The target is ubiquitin-conjugating enzyme E2 6 from budding yeasts (Saccharomycetales), one of the enzymes that carry ubiquitin on its way to other proteins. Its binding site combines a helical surface with neighbouring loops, and offers aromatic, aliphatic, polar and acidic side chains.

Target sequence: MATKQAHKRLTKEYKLMVENPPPYILARPNEDNILEWHYIITGPADTPYKGGQYHGTLTFPSDYPYKPPAIRMITPNGRFKPNTRLKLSMSDYHPDTWNPGWSVSTILNGLLSFMTSDEATTGSITTSDHQKKTLARNSISYNTFQNVRFKLIFPEVVQENVETLEKRKLDELPETGG

Starting design, a helical minibinder of 69 residues: MNRRALREFRRLARRYLRRDGREIRREAKDASSAFTTFLSDPALARAYFRLGRRDRKRFRKQFAALFSE

Here is the predicted structure of the unmutated complex.
Amino acid sequence: MATKQAHKRLTKEYKLMVENPPPYILARPNEDNILEWHYIITGPADTPYKGGQYHGTLTFPSDYPYKPPAIRMITPNGRFKPNTRLKLSMSDYHPDTWNPGWSVSTILNGLLSFMTSDEATTGSITTSDHQKKTLARNSISYNTFQNVRFKLIFPEVVQENVETLEKRKLDELPETGG
Amino acid sequence: MNRRALREFRRLARRYLRRDGREIRREAKDASSAFTTFLSDPALARAYFRLGRRDRKRFRKQFAALFSE
Repeated sequence: MATKQAHKRLTKEYKLMVENPPPYILARPNEDNILEWHYIITGPADTPYKGGQYHGTLTFPSDYPYKPPAIRMITPNGRFKPNTRLKLSMSDYHPDTWNPGWSVSTILNGLLSFMTSDEATTGSITTSDHQKKTLARNSISYNTFQNVRFKLIFPEVVQENVETLEKRKLDELPETGG
Repeated sequence: MNRRALREFRRLARRYLRRDGREIRREAKDASSAFTTFLSDPALARAYFRLGRRDRKRFRKQFAALFSE
């Protein structure tokens, strides 16, 4: 399925990401298919995505890095239509602008940069900041309880999420004297 | 966001562009691909995402202008 070159390159990129994790981003390949990567983007401060947990996929071609991956975001986010190929300069819509030297970290930084901009593209949607903030608040619950593949790829994050959600329930109890 | 975040980002961006700007311009097919390459530097990416919405928008416009003739 993956060429020897693609396998070697993606294995190296995973090691680099573990050693030098990029900010706001966690990514790893599916153990059963190195061409199928999953990422989590944490919404940065001063964005309507603040604190959101956004799961998505990079689907690499067998001849990576010669050709770019397909890029999708699965978690409802208000910026991109869920599970829909995104037309980005680093995605499979644009072999003409693809740079084979771009790493997975570079691709995901580009995705986050686009997400936090106002630009439109194939796969984007228009929603209010209020809707985006609501989805950000609900994203952890979505990934924990409704996103089946998320648990398979990121079981430790699901465990962390359960703890986060339990703490939220306690913090939502009425305050004394309040 | 705050003035310190913007100042730090601008210092890093200026240093990076002085060293690598010619190469990015030479290799890039357009401003968007050049910006993607620019964000390959982890320190720049970290600093960029700490900026407020207005500062990110302004910088993206300024960056694109560097790659238009």

All structures and changes in binding described here come from computer prediction, with no laboratory measurement.

In the starting model, the binder's second helix lies against the target's Ser89, Met90, Trp102, Thr106 and Asn109. Its third helix meets the target's Pro23, Tyr24, Leu112 and Ser113, and its fourth extends arginines toward the target's Asp46, Glu119 and Asp129.

Trial 1 applies K29R, D30S, S32E and R53F to the starting design, and computed binding falls sharply. The model can no longer place the binder with confidence. The binder's Arg53 had hydrogen-bonded to the target's Asp46 and formed a salt bridge with Asp129. Phenylalanine cannot supply that charge, a plausible cost, though the other replacements may contribute.

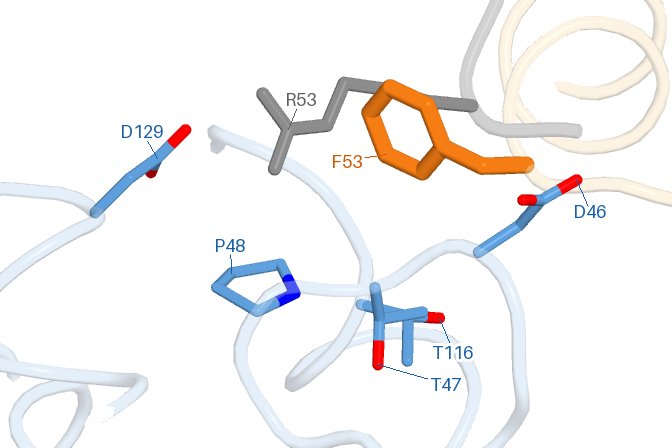
R53F near the target's Asp46 and Asp129, with the old side chain gray, the new one orange and target residues blue. In every panel, a dashed line is a polar contact in that particular model; the description keeps to bonds found in a majority of the models.

Trial 2 combines D30S and T36I, and the modelled interface improves. The binder's Ile36 rests on the target's Met90 and Trp102, as threonine did. Isoleucine keeps the branched shape but trades a hydroxyl for more hydrocarbon, which probably suits these nonpolar partners. In the binder's loop, Ser30 gives up a faint contact with the target's Thr97, while elsewhere the binder's Arg60 loses its hydrogen bond to the target's Ser113. The two replacements cannot be credited separately, and both pass into the running best.

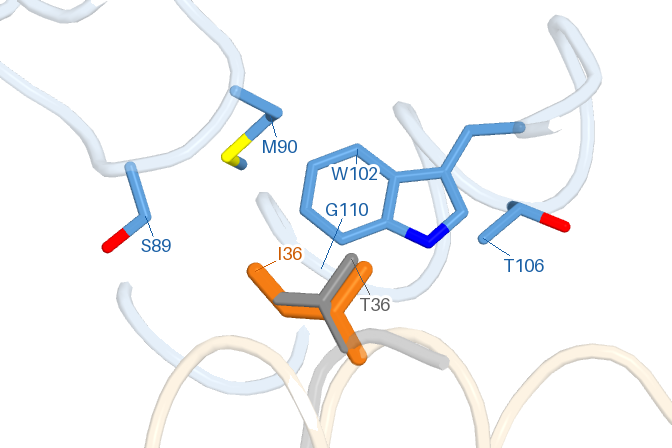
T36I beside the target's Ser89, Met90 and Trp102.

With L39K, A45E, F49L and R53M, trial 3 is predicted to bind much worse, and no reliable pose emerges. The binder's Leu39 had lain against the target's Asn109, and its Phe49 against Tyr24, Leu112 and Ser113. Adding charges near this packing may be costly, as may removing the binder's Arg53, whose salt bridge in the running best is with the target's Asp118.

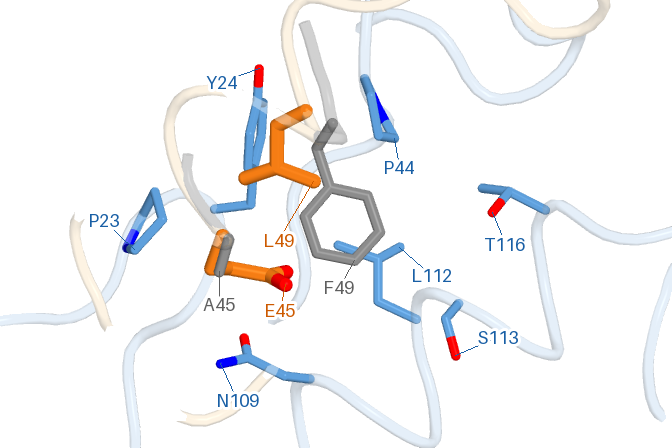
F49L and A45E, laid onto the earlier pose, near the target's Tyr24, Asn109 and Leu112.

Trial 4 introduces I36V and F49L, and computed binding goes down. The binder's Val36 still meets the target's Trp102 but no longer reaches Met90, while its Leu49 keeps Tyr24 and Leu112 but loses Ser113. Nearby packing shifts, with the binder's Ala45 and Tyr48 gaining contact and Leu39 losing some. Both new side chains are hydrophobic but smaller, suggesting that filling the space matters as well as being nonpolar.

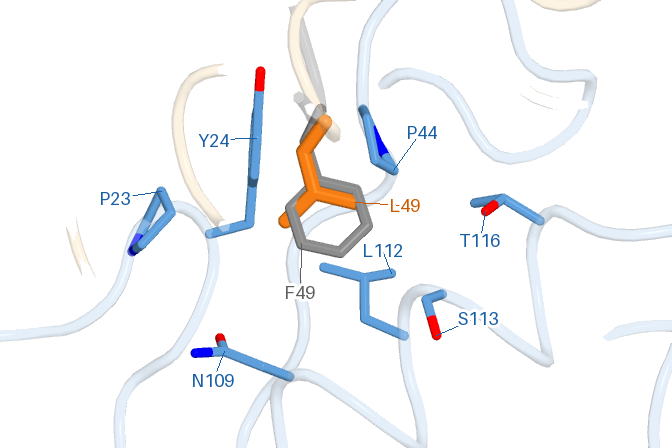
F49L among the target's Tyr24, Leu112 and Ser113.

For F49S, G52Y and R56L in trial 5, the predicted effect is strongly negative. The binding arrangement becomes uncertain. Serine is too small to replace the ring of the binder's Phe49, and a leucine side chain cannot donate the hydrogen bond its Arg56 made to the backbone of the target's Asp46. Tyrosine may also strain the loop that held the binder's Gly52.

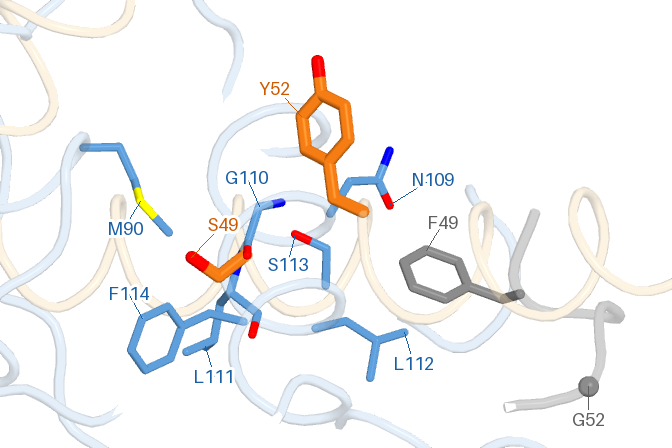
F49S and G52Y, laid onto the earlier pose, with the target's Asn109, Leu112 and Ser113.

Trial 6 tests S33V, P42F, R50M and R56E, and the modelled interface deteriorates severely, leaving no dependable pose. The binder's Pro42 and Arg50 had little or no contact to lose. Likelier causes are the added bulk where its Ser33 met the target's Trp102, and the negative charge where its Arg56 bonded to the target's acidic Asp46.

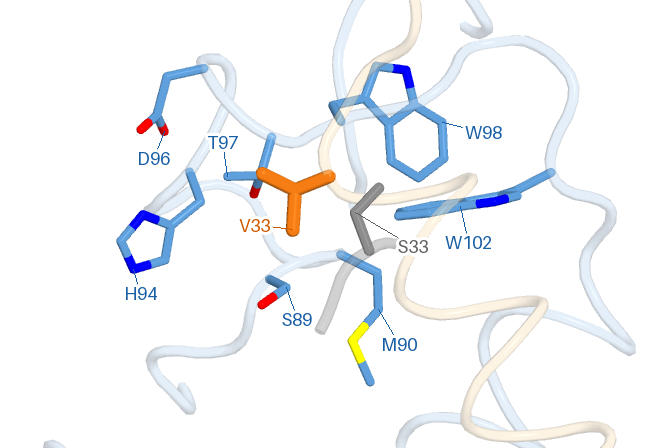
S33V, laid onto the earlier pose, near the target's Thr97 and Trp102.

K29E, A45L and F49Y make up trial 7, for which computed binding drops steeply. No trustworthy pose is found. The binder's Lys29 had leaned on the target's Thr97, so glutamate there could be repelled by the adjacent Asp96. Leucine may crowd the target's Asn109, and tyrosine brings a hydroxyl to the largely nonpolar patch that held the binder's Phe49.

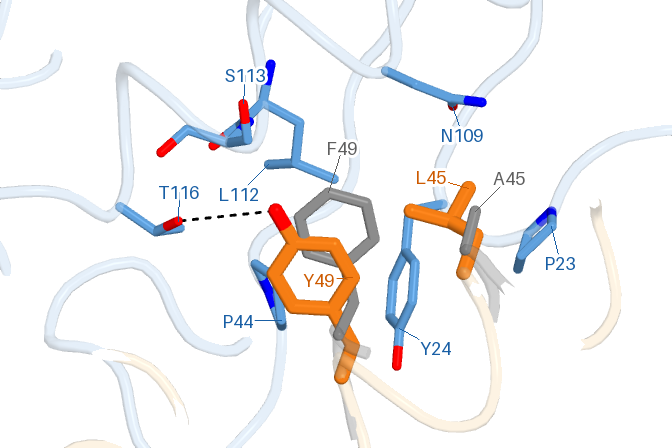
F49Y and A45L near the target's Tyr24, Asn109 and Leu112.

Trial 8 brings Y48Q, R53S, R56T and R60T, and the design is predicted to bind far worse, with its placement unresolved. The binder's Tyr48 had only grazed the target, whereas the replaced arginines had engaged the target's Asp46, Asp118 and Glu119. Serine and threonine can form hydrogen bonds, but probably lack the reach and charge this acidic edge calls for.

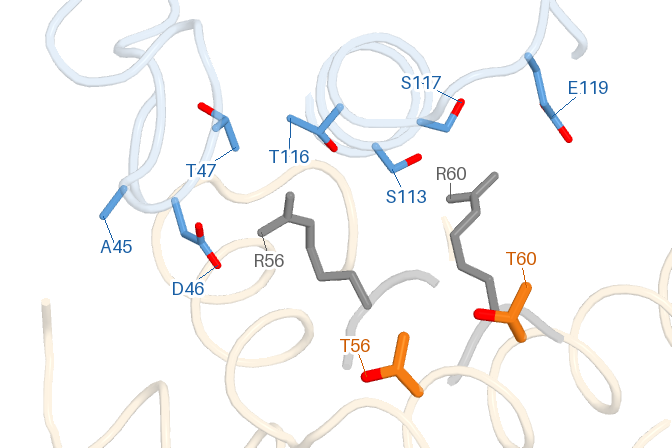
R60T and R56T, laid onto the earlier pose, near the target's Asp46, Ser117 and Glu119.

In trial 9, S33F, R50M and R60K send computed binding sharply down. The binder's Phe33 spreads across the target's Thr97, Asn99 and Trp102, its Met50 still brushes Tyr24, and its Lys60 preserves the salt bridge to Glu119. These contacts do not explain the decline, and they show that touching more of the target need not help.

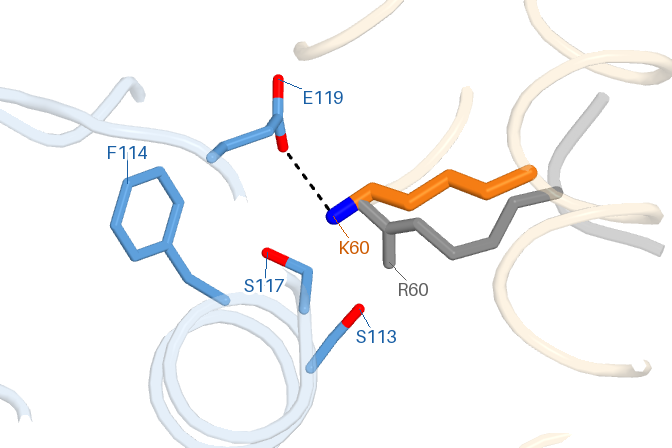
R60K near the target's Ser113, Ser117 and Glu119.

Trial 10 carries K29Y, R46Y and F49I, and the predicted effect is negative. The binder's Tyr29 stays on the target's Thr97, and its Tyr46 covers Tyr24 as well as Pro23. Its Ile49 keeps the target's Tyr24 and Leu112, but exchanges Ser113 for Pro44 and Thr116. Elsewhere, the binder's Ala45 and Arg60 gain contacts, while its Ser32 loses a hydrogen bond to the target's Ser89. A branched side chain may fit less well than the flat ring at position 49, although the mixed changes leave the cause open.

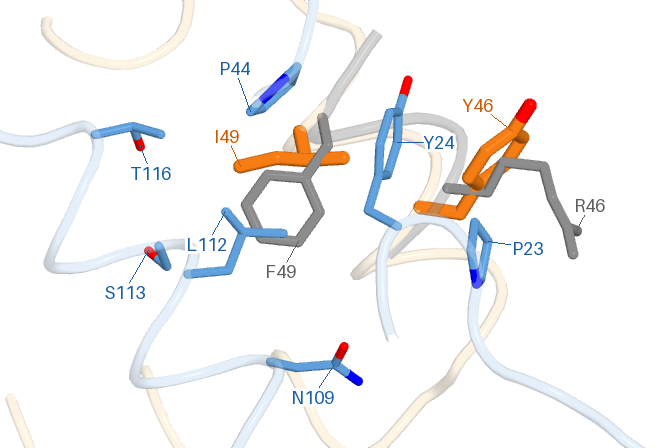
F49I and R46Y near the target's Pro23, Tyr24, Pro44 and Leu112.

After I36F, S40E, A45H and F49M in trial 11, the modelled interface deteriorates greatly. The binder has no well-defined position. Its Ser40 and Ala45 had only skimmed the target's Thr106 and Asn109, perhaps with little room for larger residues. Both main hydrophobic contacts, at binder positions 36 and 49, also change shape at once.

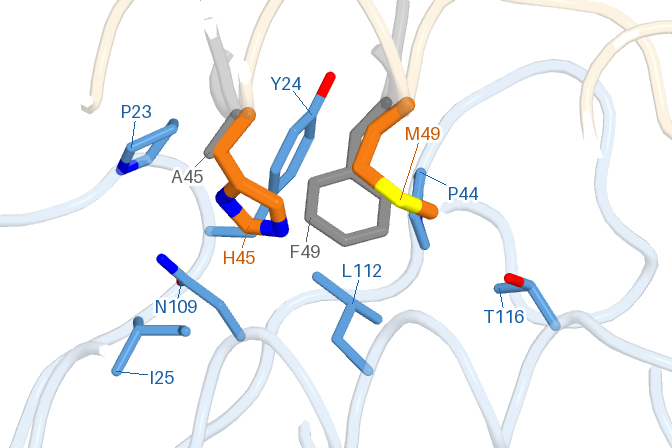
F49M and A45H near the target's Tyr24, Asn109 and Leu112.

Trial 12, with I36W, L39P and F49Y, is predicted to bind much more weakly and yields no credible pose. Proline lacks the amide hydrogen of a regular helix, so it may distort the stretch where the backbone of the binder's Leu39 bonded to the target's Asn109. Tryptophan may also be too large for the space by the target's Met90 and Trp102.

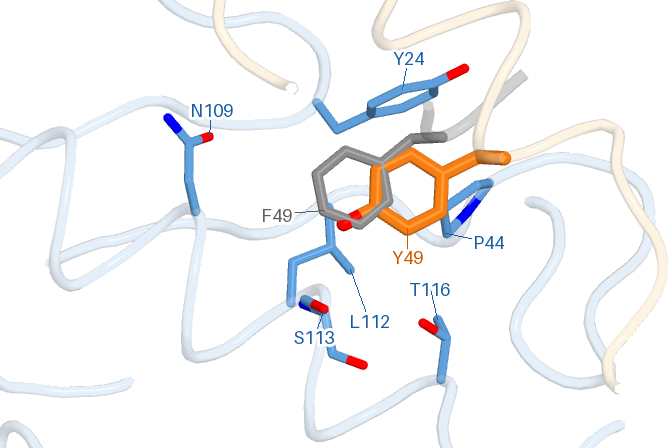
F49Y among the target's Tyr24, Leu112 and Ser113.

Trial 13 makes the replacements F35L, I36K, S40R and F49E, with a heavily negative predicted effect. The model settles on no convincing complex. The binder's Phe35 and Ser40 had been marginal contacts, but its Ile36 and Phe49 had covered nonpolar target surface. Burying charges there would mean stripping away their water with little compensation.

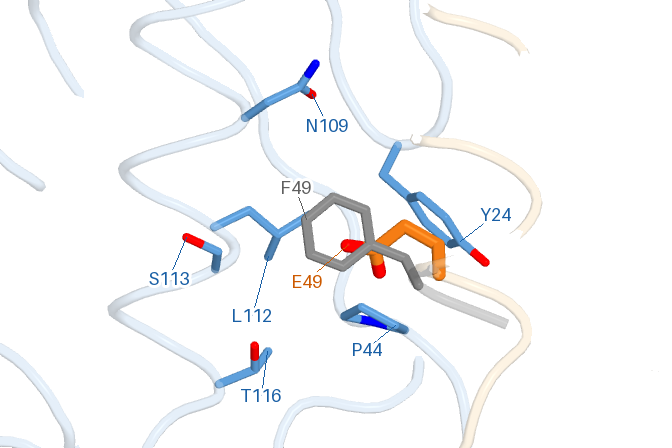
F49E, laid onto the earlier pose, near the target's Tyr24, Leu112 and Ser113.

Trial 14 pairs S33M with R60K, and computed binding goes down by a wide margin. The binder's Met33 contacts the target's Thr97 instead of Trp102, and its Lys60 forms a hydrogen bond to Ser113 in place of the salt bridge to Glu119. As in trial 9, a larger residue at position 33 accompanies lysine at 60, so their effects remain entangled.

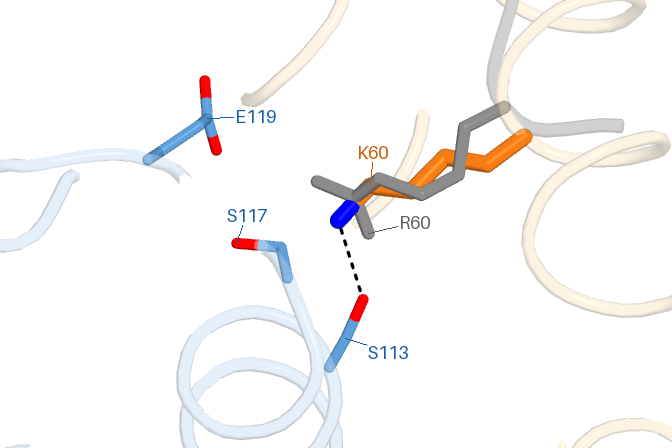
R60K beside the target's Ser113, Ser117 and Glu119.

With I36S, L39T, R46E and R56N in trial 15, the modelled interface deteriorates markedly, and the pose is left in doubt. Small polar residues replace the binder side chains that covered the target's Met90, Trp102 and Asn109, probably weakening the packing. The binder also gives up the arginines that met the target's Pro23 and Asp46.

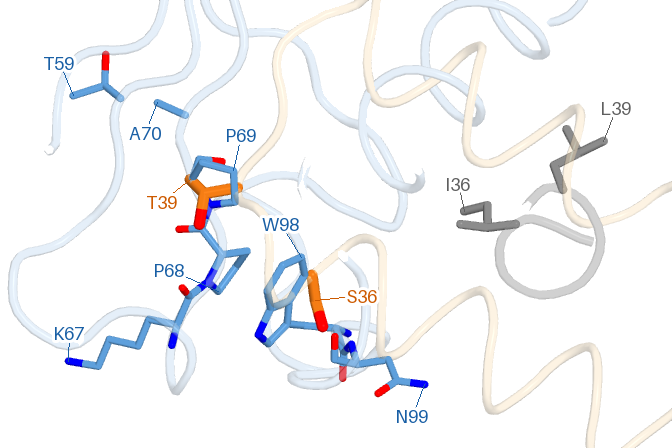
I36S and L39T, laid onto the earlier pose, with the target's Pro68, Trp98 and Asn99.

Trial 16 introduces S32E, S33A and S40G, and computed binding goes up. The binder's Glu32 keeps the hydrogen bond to the target's Ser89 and adds packing against it, despite the like charge of the target's Glu119 nearby. The binder's Ala33 stays on the target's Trp102, and its Gly40 remains in slight contact with Thr106. Small residues may let the helix sit more snugly, though no replacement is isolated. All three join the running best, and S32E now looks an unlikely sole cause of the decline in trial 1.

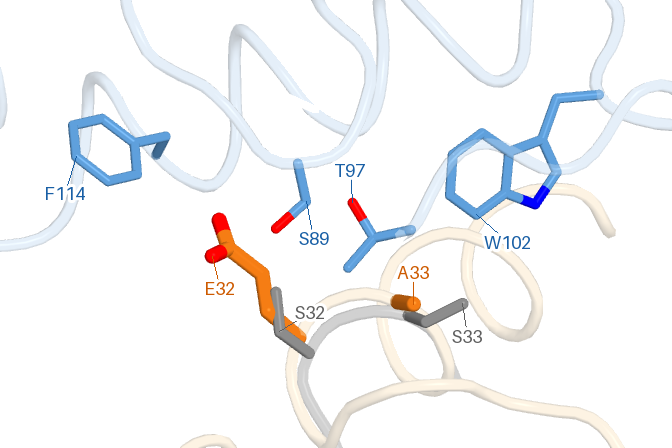
S32E and S33A near the target's Ser89, Thr97 and Trp102.

Trial 17 applies D20N, E32P, Y48F and R50E, and the design is predicted to bind better. The binder's Pro32 gives up the hydrogen bond to the target's Ser89, but also removes the negative charge near Glu119. Its Asn20 makes no lasting contact, and its Phe48 and Glu50 remain peripheral. Elsewhere, the binder's Ile36 extends its packing to the target's Ser89, and its Arg60 gains a hydrogen bond to Thr116. The benefit may lie in these indirect adjustments, and all four replacements are kept.

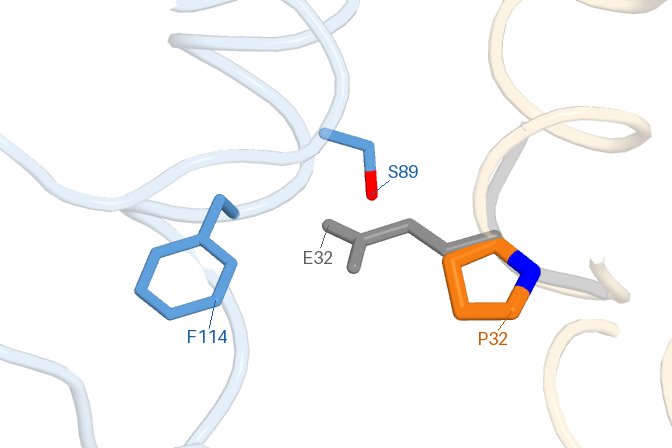
E32P near the target's Ser89 and Phe114.

The design from trial 17 is the best overall, with a confidently modelled interface and predicted binding far better than at the start. It carries D20N, D30S, S32P, S33A, T36I, S40G, Y48F and R50E.

Final sequence: MNRRALREFRRLARRYLRRNGREIRREAKSAPAAFITFLGDPALARAFFELGRRDRKRFRKQFAALFSE

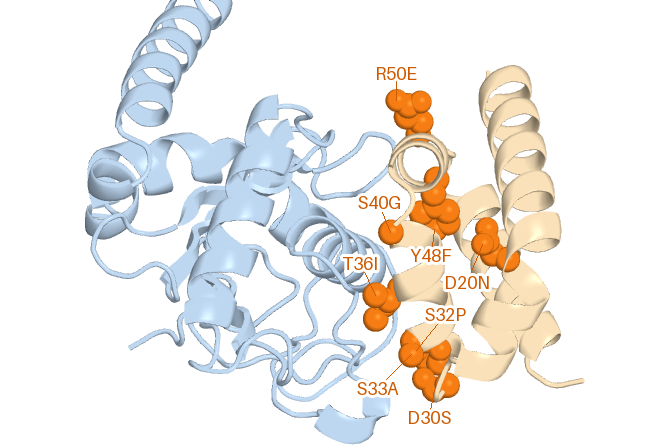
The final complex, with the target pale blue, the binder pale orange and the side chains that differ from the start as orange spheres.

The predictions favor a binder with two well-fitted hydrophobic anchors: isoleucine at position 36 against the target's Ser89, Met90 and Trp102, and phenylalanine at 49 against Tyr24, Asn109, Leu112 and Ser113. Around them, the binder's Thr37 hydrogen-bonds to the target's Trp102, its Leu39 holds Asn109, and its Lys29 and Arg46 rest on Thr97 and Pro23. Small residues are favored at binder positions 33, 40 and 45, while position 32 can do without its hydrogen bond. The acidic edge appears to want long, positive side chains, with the binder's Arg53 and Arg56 engaging the target's Asp46, Arg53 also pairing with Asp129, and Arg60 reaching Ser113, Thr116 and Ser117.

The computed results argue against shrinking or charging the anchors, swapping them for other large residues, adding bulk at position 33, or removing those arginines. Because every trial changes several residues, these preferences are inferences from combinations.